Side-chain changes in a minibinder against RimI

A tyrosine on one strand of the target stood out in this site, because side chains from two different binder helices gathered against it in the starting model. The target was RimI from Commensalibacter communis, annotated as a ribosomal protein S18 acetylase or related acetyltransferase, and the binder was a three-helix protein of 67 residues. All structures and binding effects here were computed, and only experiments could confirm them.

Target sequence: MPVIHNTKFTIRPLEADNSGLLIDLFVKSIHETANKDYSPEQIKAWSQINPEQWHNKFKELTTWVAITKENFIIGFISLQATHHIEMLYVHPTYQRIGVAAQLLKKLEDQEMIHHIKMLSTDASITAKPFFEKHQFTVVTHQHVYCRGQLLTNFQMKKYF

Starting binder: MSEEAAARMRAEMNRLLDRLEELFRDPDGDYDEMEDLQWRINRLKRRYGDETGDTAVVLKVYRRMRA

Co-folded model of the target and the binder:
Amino acid sequence: MPVIHNTKFTIRPLEADNSGLLIDLFVKSIHETANKDYSPEQIKAWSQINPEQWHNKFKELTTWVAITKENFIIGFISLQATHHIEMLYVHPTYQRIGVAAQLLKKLEDQEMIHHIKMLSTDASITAKPFFEKHQFTVVTHQHVYCRGQLLTNFQMKKYF
Amino acid sequence: MSEEAAARMRAEMNRLLDRLEELFRDPDGDYDEMEDLQWRINRLKRRYGDETGDTAVVLKVYRRMRA
């Protein structure tokens, strides 16, 4: 599918009750962007969603979405606690138009980050280059269990 | 945090990881339970690292899985 280069979007909060709206984007992003770095079995495991578990996770997250004027959600970022990026996903059709960078900037502009002076994330192999470009550094790598698979990710931090 | 509180957090993370490993090795293991356990472990290890400065605790817990 061709990338749409001229899409205008804004960033706004998403209430936890509406986290179900993010599931299709989450699944599509993983399947279309992670296949170079993860096996089909790992991708299947990572993209499996129990709706109740998804909803419960988002009660603990603060989420912003990138949204078009047609109300189509093309990306989201979720913060756990005050400083940990739990999720960052961009619709595969809307790559390379700055969605991920603007979502990250939204978090970095939050007053709470001024007090902590640090952001952290557990980045997938696929996401690691994005975070490195934005001045995150790898602290260590790890393997996590995901529905019968082990997935490699990287603990990363950025200090301000 | 006190050393007693830190020790309780380490013990809890190890208990959750032991259960997760049991489910992972079980062909009939409940994937939803595994996801819940992994989520709880991740939150505990993050809180532990934030409160103690010791992010290596995650590596210590996962080192048991490499034997």

That tyrosine, Tyr145, lay just before a target loop carrying Arg147. The binder's second helix reached from there across the target's Lys57 and Glu60 to a polar patch around His84 and Glu86. Each step below put one mutation into the template, meaning the best design up to that point, and was judged against it.

The first step, A67P, changed the binder's C-terminal alanine, which had no lasting contact with the target. It was predicted to be neutral and was not kept. Proline found no partner either, and a new salt bridge between binder Arg46 and target Asp122 brought no evident advantage.

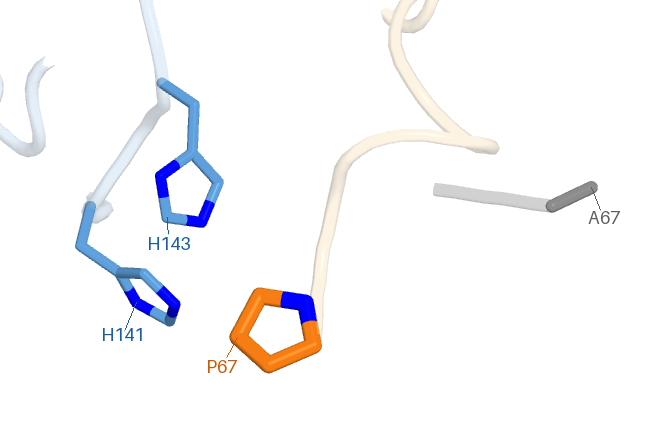
A67P near target His141 and His143, with the old binder laid onto the new pose, the old side chain in gray, the new one in orange and target residues in blue. Here and below, any dashes link polar atoms that lie close in one sampled model; the text follows the consensus of the predictions, so the two can differ.

Q38A shortened a helix 2 glutamine that rested against target Val144 and hydrogen-bonded to the backbone of Tyr145. The mutation was predicted to destabilize the complex severely. The variant could not be placed reliably on the target. A bond to backbone demands a particular distance and angle, so the glutamine probably helped hold the helix in register with the strand.

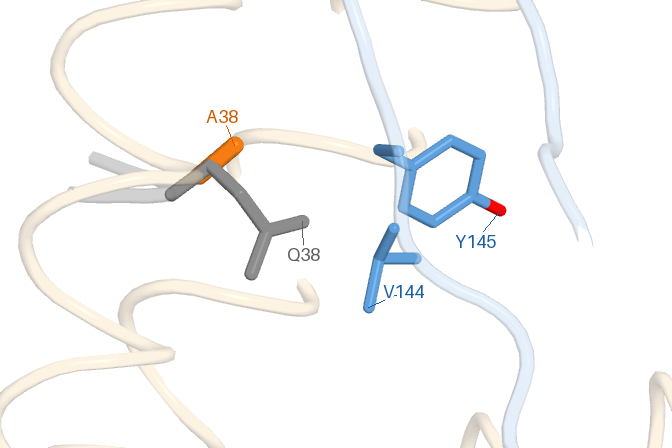
Q38A beside target Val144 and Tyr145.

In D36L, leucine replaced a helix 2 aspartate that only grazed target Gln53. This was predicted to be deleterious. Leucine did settle against Gln53, and binder Arg46 gained a salt bridge to target Asp122, but binder Glu21 lost contact with target Tyr145. A hydrocarbon side chain may have had little to gain from so polar a neighbor.

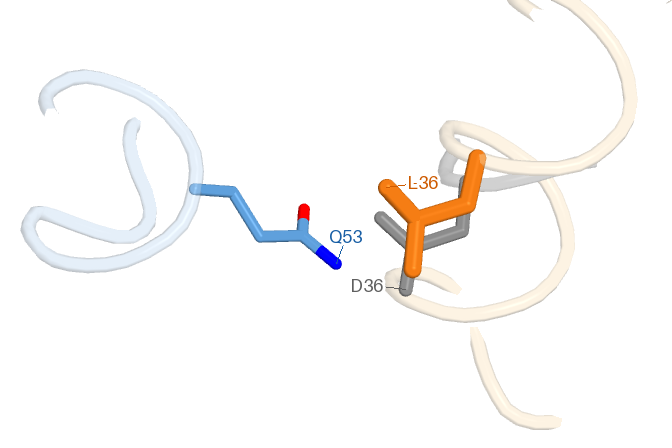
D36L next to target Gln53.

E35K reversed the charge of a helix 2 glutamate that formed a salt bridge with target Lys57. A strongly deleterious effect was predicted, and no trustworthy binding geometry emerged. With the target's Lys57 and Arg147 both nearby, the likely cause was an attraction turned into repulsion.

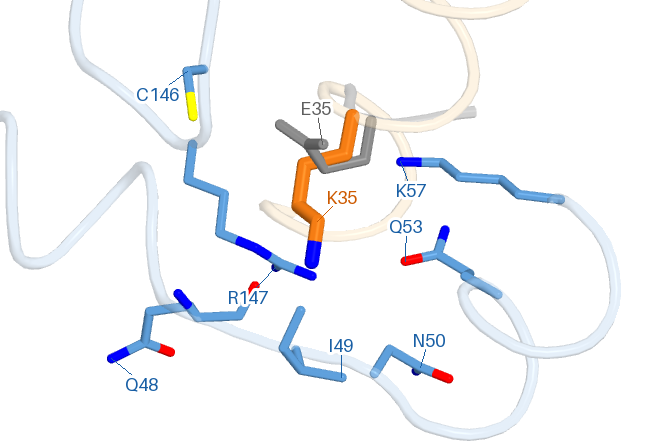
E35K laid onto the earlier design's pose, among target residues including Gln53, Lys57 and Arg147.

R43K exchanged one basic residue for another in helix 2, where the arginine lay against target Glu60 and paired with its charge. The swap was predicted to stabilize the complex, and the variant became the template. Lysine preserved the salt bridge and added contact with target Gln80, while binder Trp39 gained a hydrogen bond to Glu60. Its smaller charged tip may have let the two binder residues share that glutamate more comfortably.

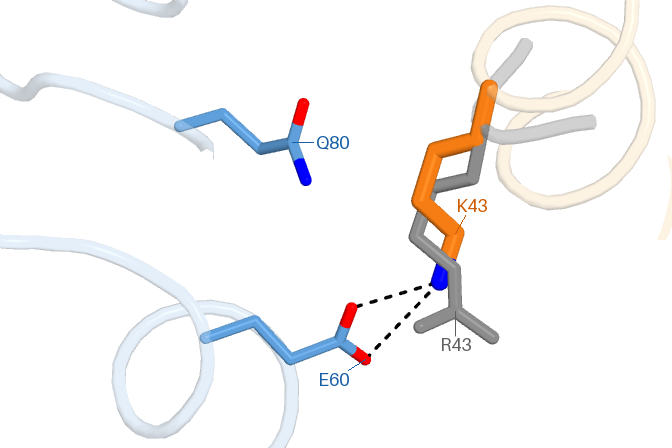
R43K with target Glu60 and Gln80.

V57F enlarged a helix 3 valine that made no consistent contact with the target. It was predicted to be strongly beneficial and joined R43K in the template. Phenylalanine did not engage the target either, but the binder shifted its position. Binder Glu35 gained a salt bridge to target Arg147, while binder Leu20 left target Tyr145 and binder Phe24 left target Gly148 and Gln149. The ring may have altered how the binder's helices fitted together, though the contacts alone did not explain so large a gain.

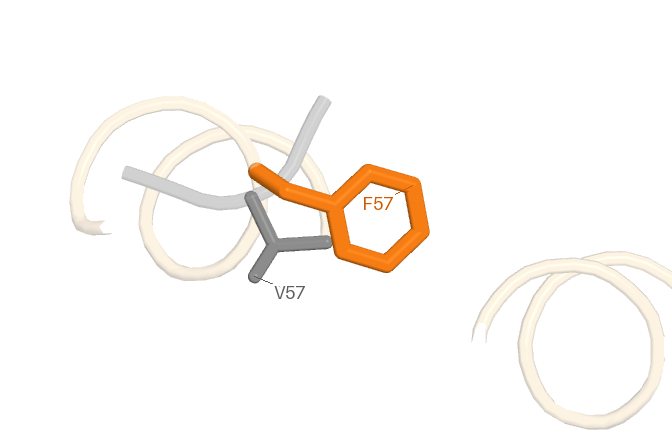
V57F with the old binder laid onto the new pose and no target residue close enough to draw.

Y31R put arginine in place of a helix 2 tyrosine that leaned on target Arg147 and Gly148. The complex was predicted to be greatly destabilized, and the model gave no dependable arrangement of the two chains. Losing a flat ring against the loop and bringing a positive charge near Arg147 could both have contributed.

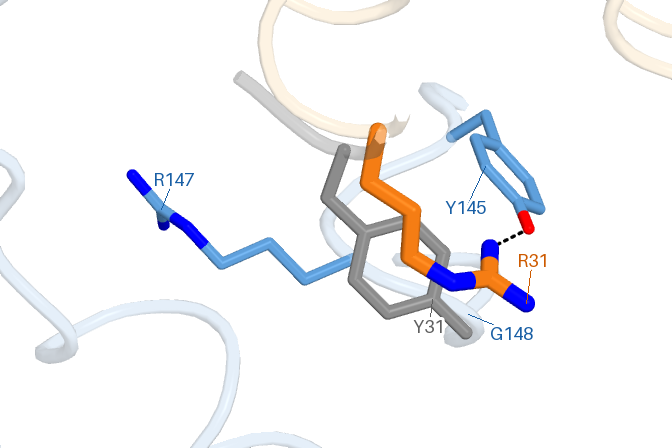
Y31R near target Tyr145, Arg147 and Gly148.

E35L removed the charge from binder Glu35, which in this template lay along target Arg147 and formed a salt bridge with it. Leucine was predicted to be deleterious here. It touched target Cys146 and Arg147 but could offer the arginine no polar partner, which probably outweighed the added contact. The hydrogen bond from binder Trp39 to target Glu60 also disappeared.

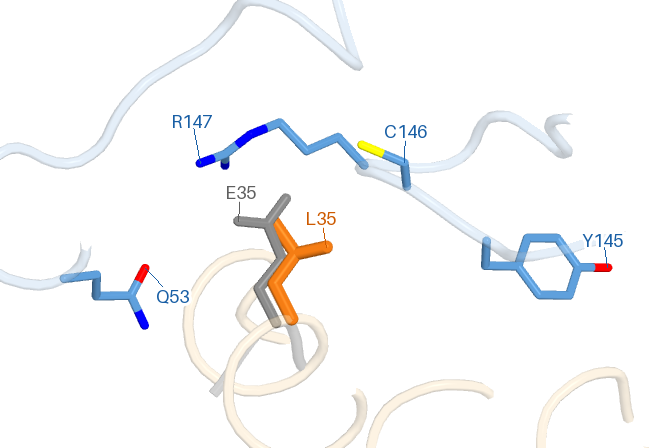
E35L with target Gln53, Tyr145, Cys146 and Arg147.

R46L replaced a helix 2 arginine that hydrogen-bonded to target Gln80 and His84, rested on that histidine and formed a salt bridge with Glu86. This step was predicted to be highly deleterious. Leucine still met Gln80 and His84, but without any polar bonds. In addition, binder Trp39 came away from target Glu60, and binder Lys43 from Gln80. Filling the space was apparently no substitute for satisfying the patch's polar groups.

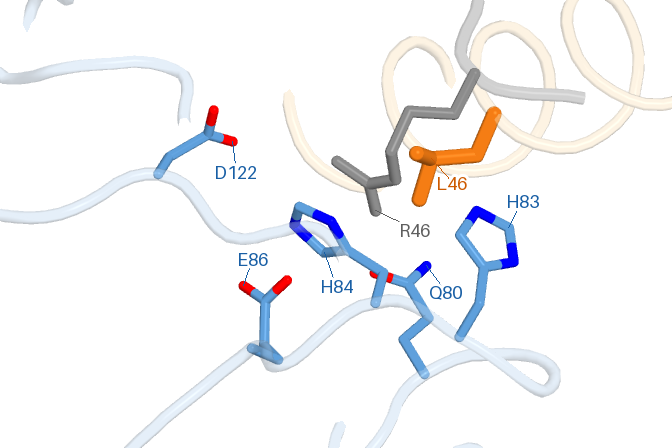
R46L among target Gln80, His83, His84, Glu86 and Asp122.

K43A trimmed the helix 2 lysine that paired with target Glu60 and touched Gln80. It was predicted to destabilize the complex sharply. Alanine lost the salt bridge and scarcely reached Gln80, and binder Trp39 lost its hydrogen bond to Glu60. Binder Glu35 also traded its salt bridge with target Arg147 for a bond to that residue's backbone and contact with Cys146. Together with R43K, this suggested that the position needed a positive charge on a long side chain, with lysine the better fit.

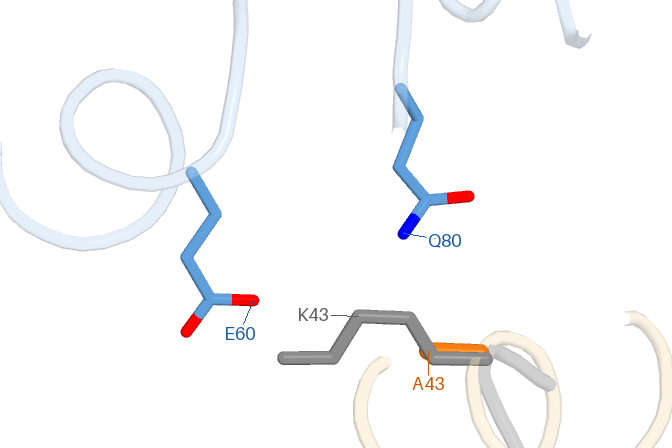
K43A beside target Glu60 and Gln80.

E35Q turned the binder glutamate paired with target Arg147 into its uncharged amide. The predicted effect was neutral, so the template kept glutamate. Glutamine stayed against Arg147 and hydrogen-bonded to it, although binder Trp39 lost its bond to target Glu60. Set beside the lysine and leucine variants, this implied that accepting a hydrogen bond mattered more here than carrying a full negative charge.

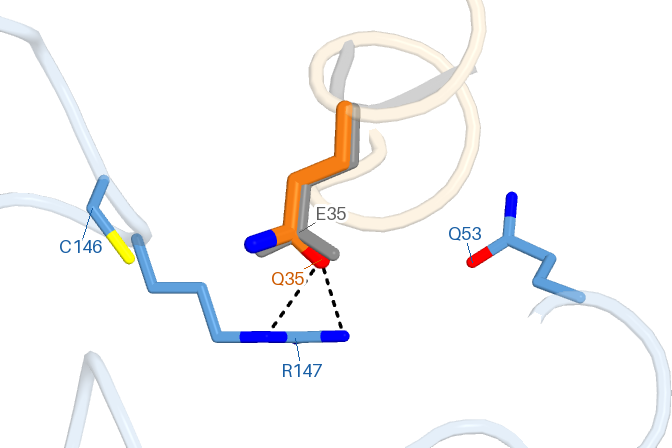
E35Q with target Gln53, Cys146 and Arg147.

A67P was then made in the template carrying R43K and V57F, where the terminal alanine still had no regular partner on the target. It was predicted to be beneficial and was carried forward. Proline now sat against target Tyr145, and proline rings often pair well with aromatic side chains. Since the same mutation had been neutral earlier, the shift that came with V57F plausibly brought the tyrosine within reach.

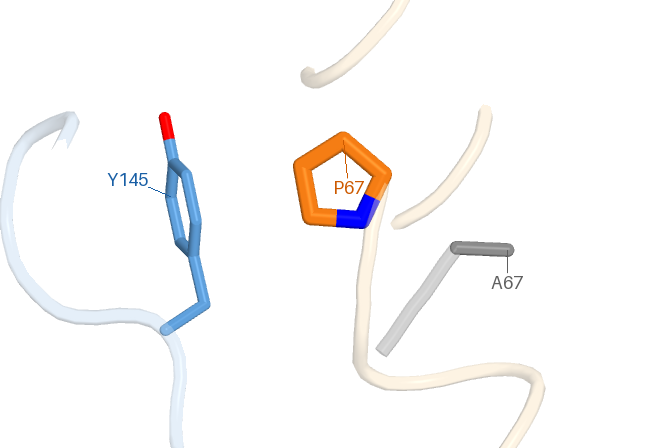
A67P beside target Tyr145.

R63K changed a helix 3 arginine with no persistent target contact. It was predicted to be neutral and was not adopted. Lysine likewise stayed out of the interface, and keeping the charge presumably left little to distinguish the two.

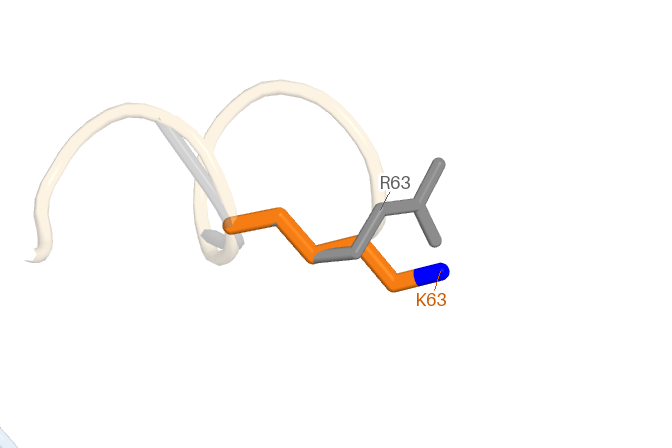
R63K, with no target residue near enough to be shown.

Y31R was applied to the template that now included Pro67, with binder Tyr31 still lying against target Arg147 and Gly148. The mutation was predicted to be deleterious. This time the arginine could be placed, touching Arg147 and hydrogen-bonding to its backbone, while binder Trp39 lost contact with target Leu61. The penalty was smaller than before, but both results suggested that this loop suited an aromatic ring better than another positive charge.

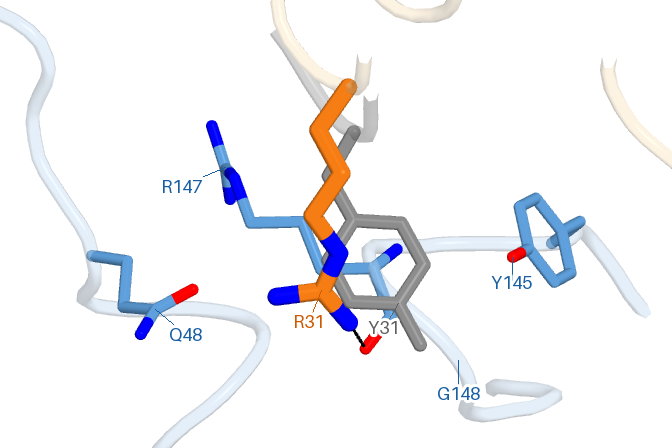
Y31R with target Gln48, Tyr145, Arg147 and Gly148.

R46Q substituted glutamine for the binder arginine that engaged target Gln80, His84 and Glu86. It was predicted to destabilize the complex greatly, and the binder's placement became uncertain. Glutamine can form hydrogen bonds, but it is shorter and uncharged. As with leucine, the loss of arginine's reach and its pairing with Glu86 seemed the likeliest explanation.

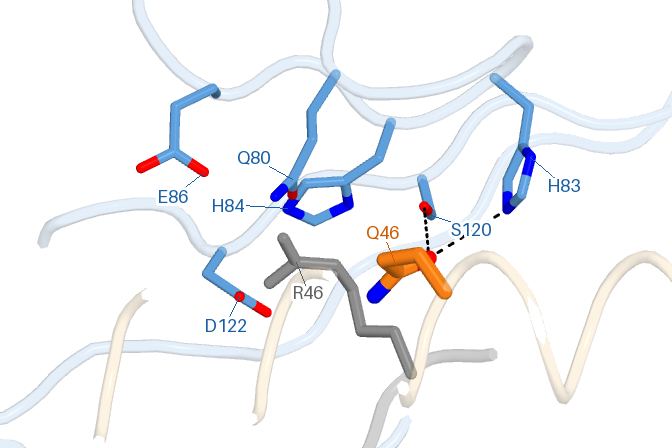
R46Q among target residues including Gln80, His84, Glu86 and Asp122.

P67W placed tryptophan at the binder's C-terminus, where proline rested on target Tyr145. The change was predicted to be deleterious. Despite its size, tryptophan only brushed the tyrosine. Proline's compact, constrained ring probably held a contact that neither alanine nor the bulky indole could maintain.

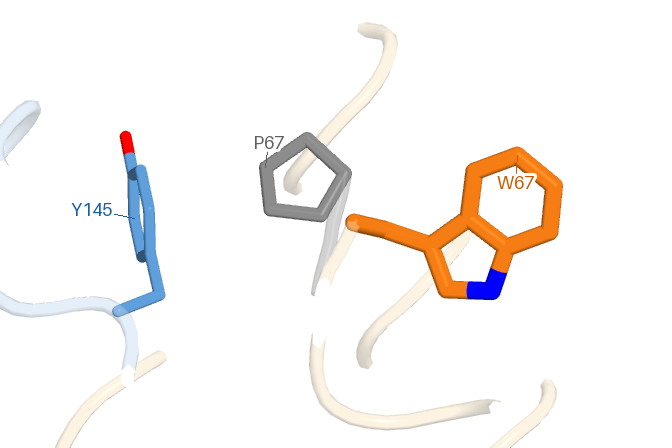
P67W next to target Tyr145.

M34I introduced a branched side chain in helix 2, where methionine lay against target Tyr145. Predicted stability was essentially unchanged, and methionine stayed in the template. Isoleucine kept the same contact, suggesting that either hydrophobic shape could serve.

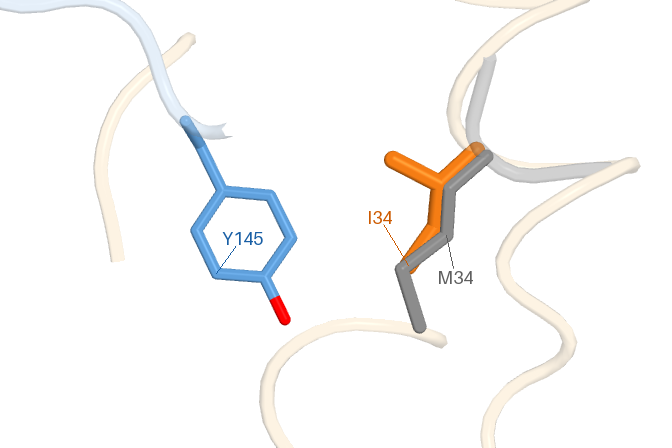
M34I beside target Tyr145.

D32L replaced a helix 2 aspartate that touched target Asn50 and Gln53, hydrogen-bonded to Asn50 and formed a salt bridge with Arg147. Its backbone also bonded to Gln53. The substitution was predicted to destabilize the complex. Leucine retained the close contacts and the backbone bond but lost both polar side-chain interactions, which most likely accounted for the cost.

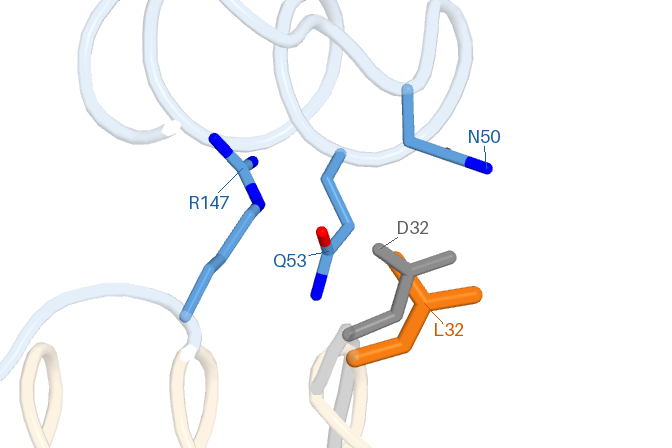
D32L with target Asn50, Gln53 and Arg147.

Y62L changed a helix 3 tyrosine that lay on target Gln142 and hydrogen-bonded to the backbone of His143. It was predicted to be neutral, leaving the template as it was. Leucine lost the bond and made only marginal contact with Gln142. The contacts did not explain why that loss was tolerated.

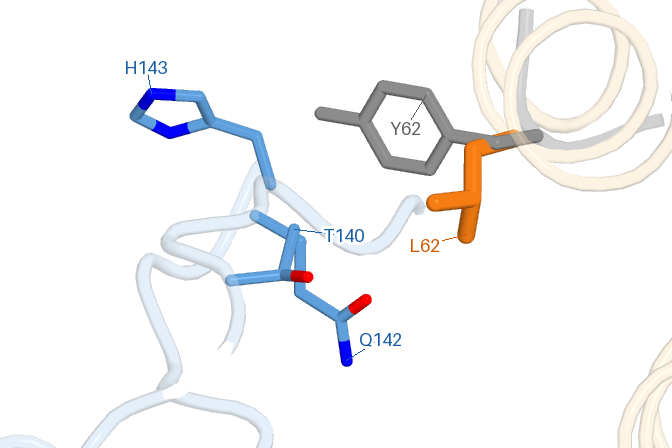
Y62L near target Thr140, Gln142 and His143.

The best design in the series carried R43K, V57F and A67P, and it was predicted to form a far more stable complex than the starting binder.

Final binder: MSEEAAARMRAEMNRLLDRLEELFRDPDGDYDEMEDLQWRINKLKRRYGDETGDTAFVLKVYRRMRP

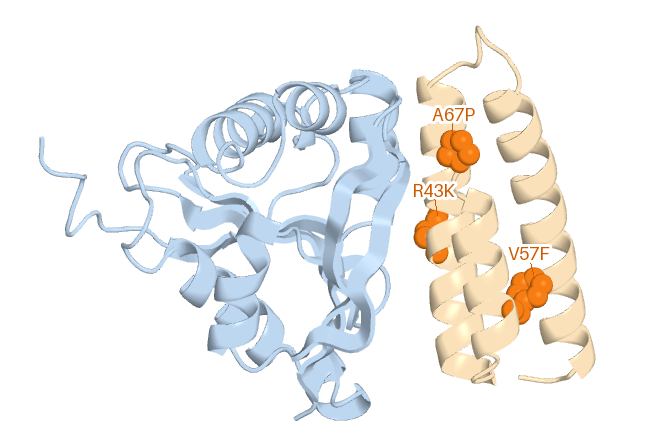
The whole final complex, with the target in pale blue, the binder in pale orange and the side chains changed by R43K, V57F and A67P as orange spheres.

For this target, the predictions favored an interface carried by helix 2 and matched closely to the target's polar groups. They called for binder Gln38 to bond to the backbone of target Tyr145, binder Lys43 to pair with target Glu60, and binder Arg46 to engage target Gln80, His84 and Glu86. Around target Arg147, they preferred an aromatic ring at binder position 31, aspartate at 32 and a hydrogen-bond acceptor, glutamate or glutamine, at 35. Binder Trp39 made broad contact around target Glu60, but it was never mutated, so its contribution remained untested.

Against target Tyr145, the models favored nonpolar contact, from methionine or isoleucine at binder position 34 and, in the shifted pose, proline at 67. They also strongly favored phenylalanine at 57, away from the interface, while 62 and 63 tolerated the changes tried. The predictions argued against positive charge at 31 or 35, alanine at 38 or 43, an uncharged residue at 46, tryptophan at 67, and leucine in place of the acids at 32, 35 and 36.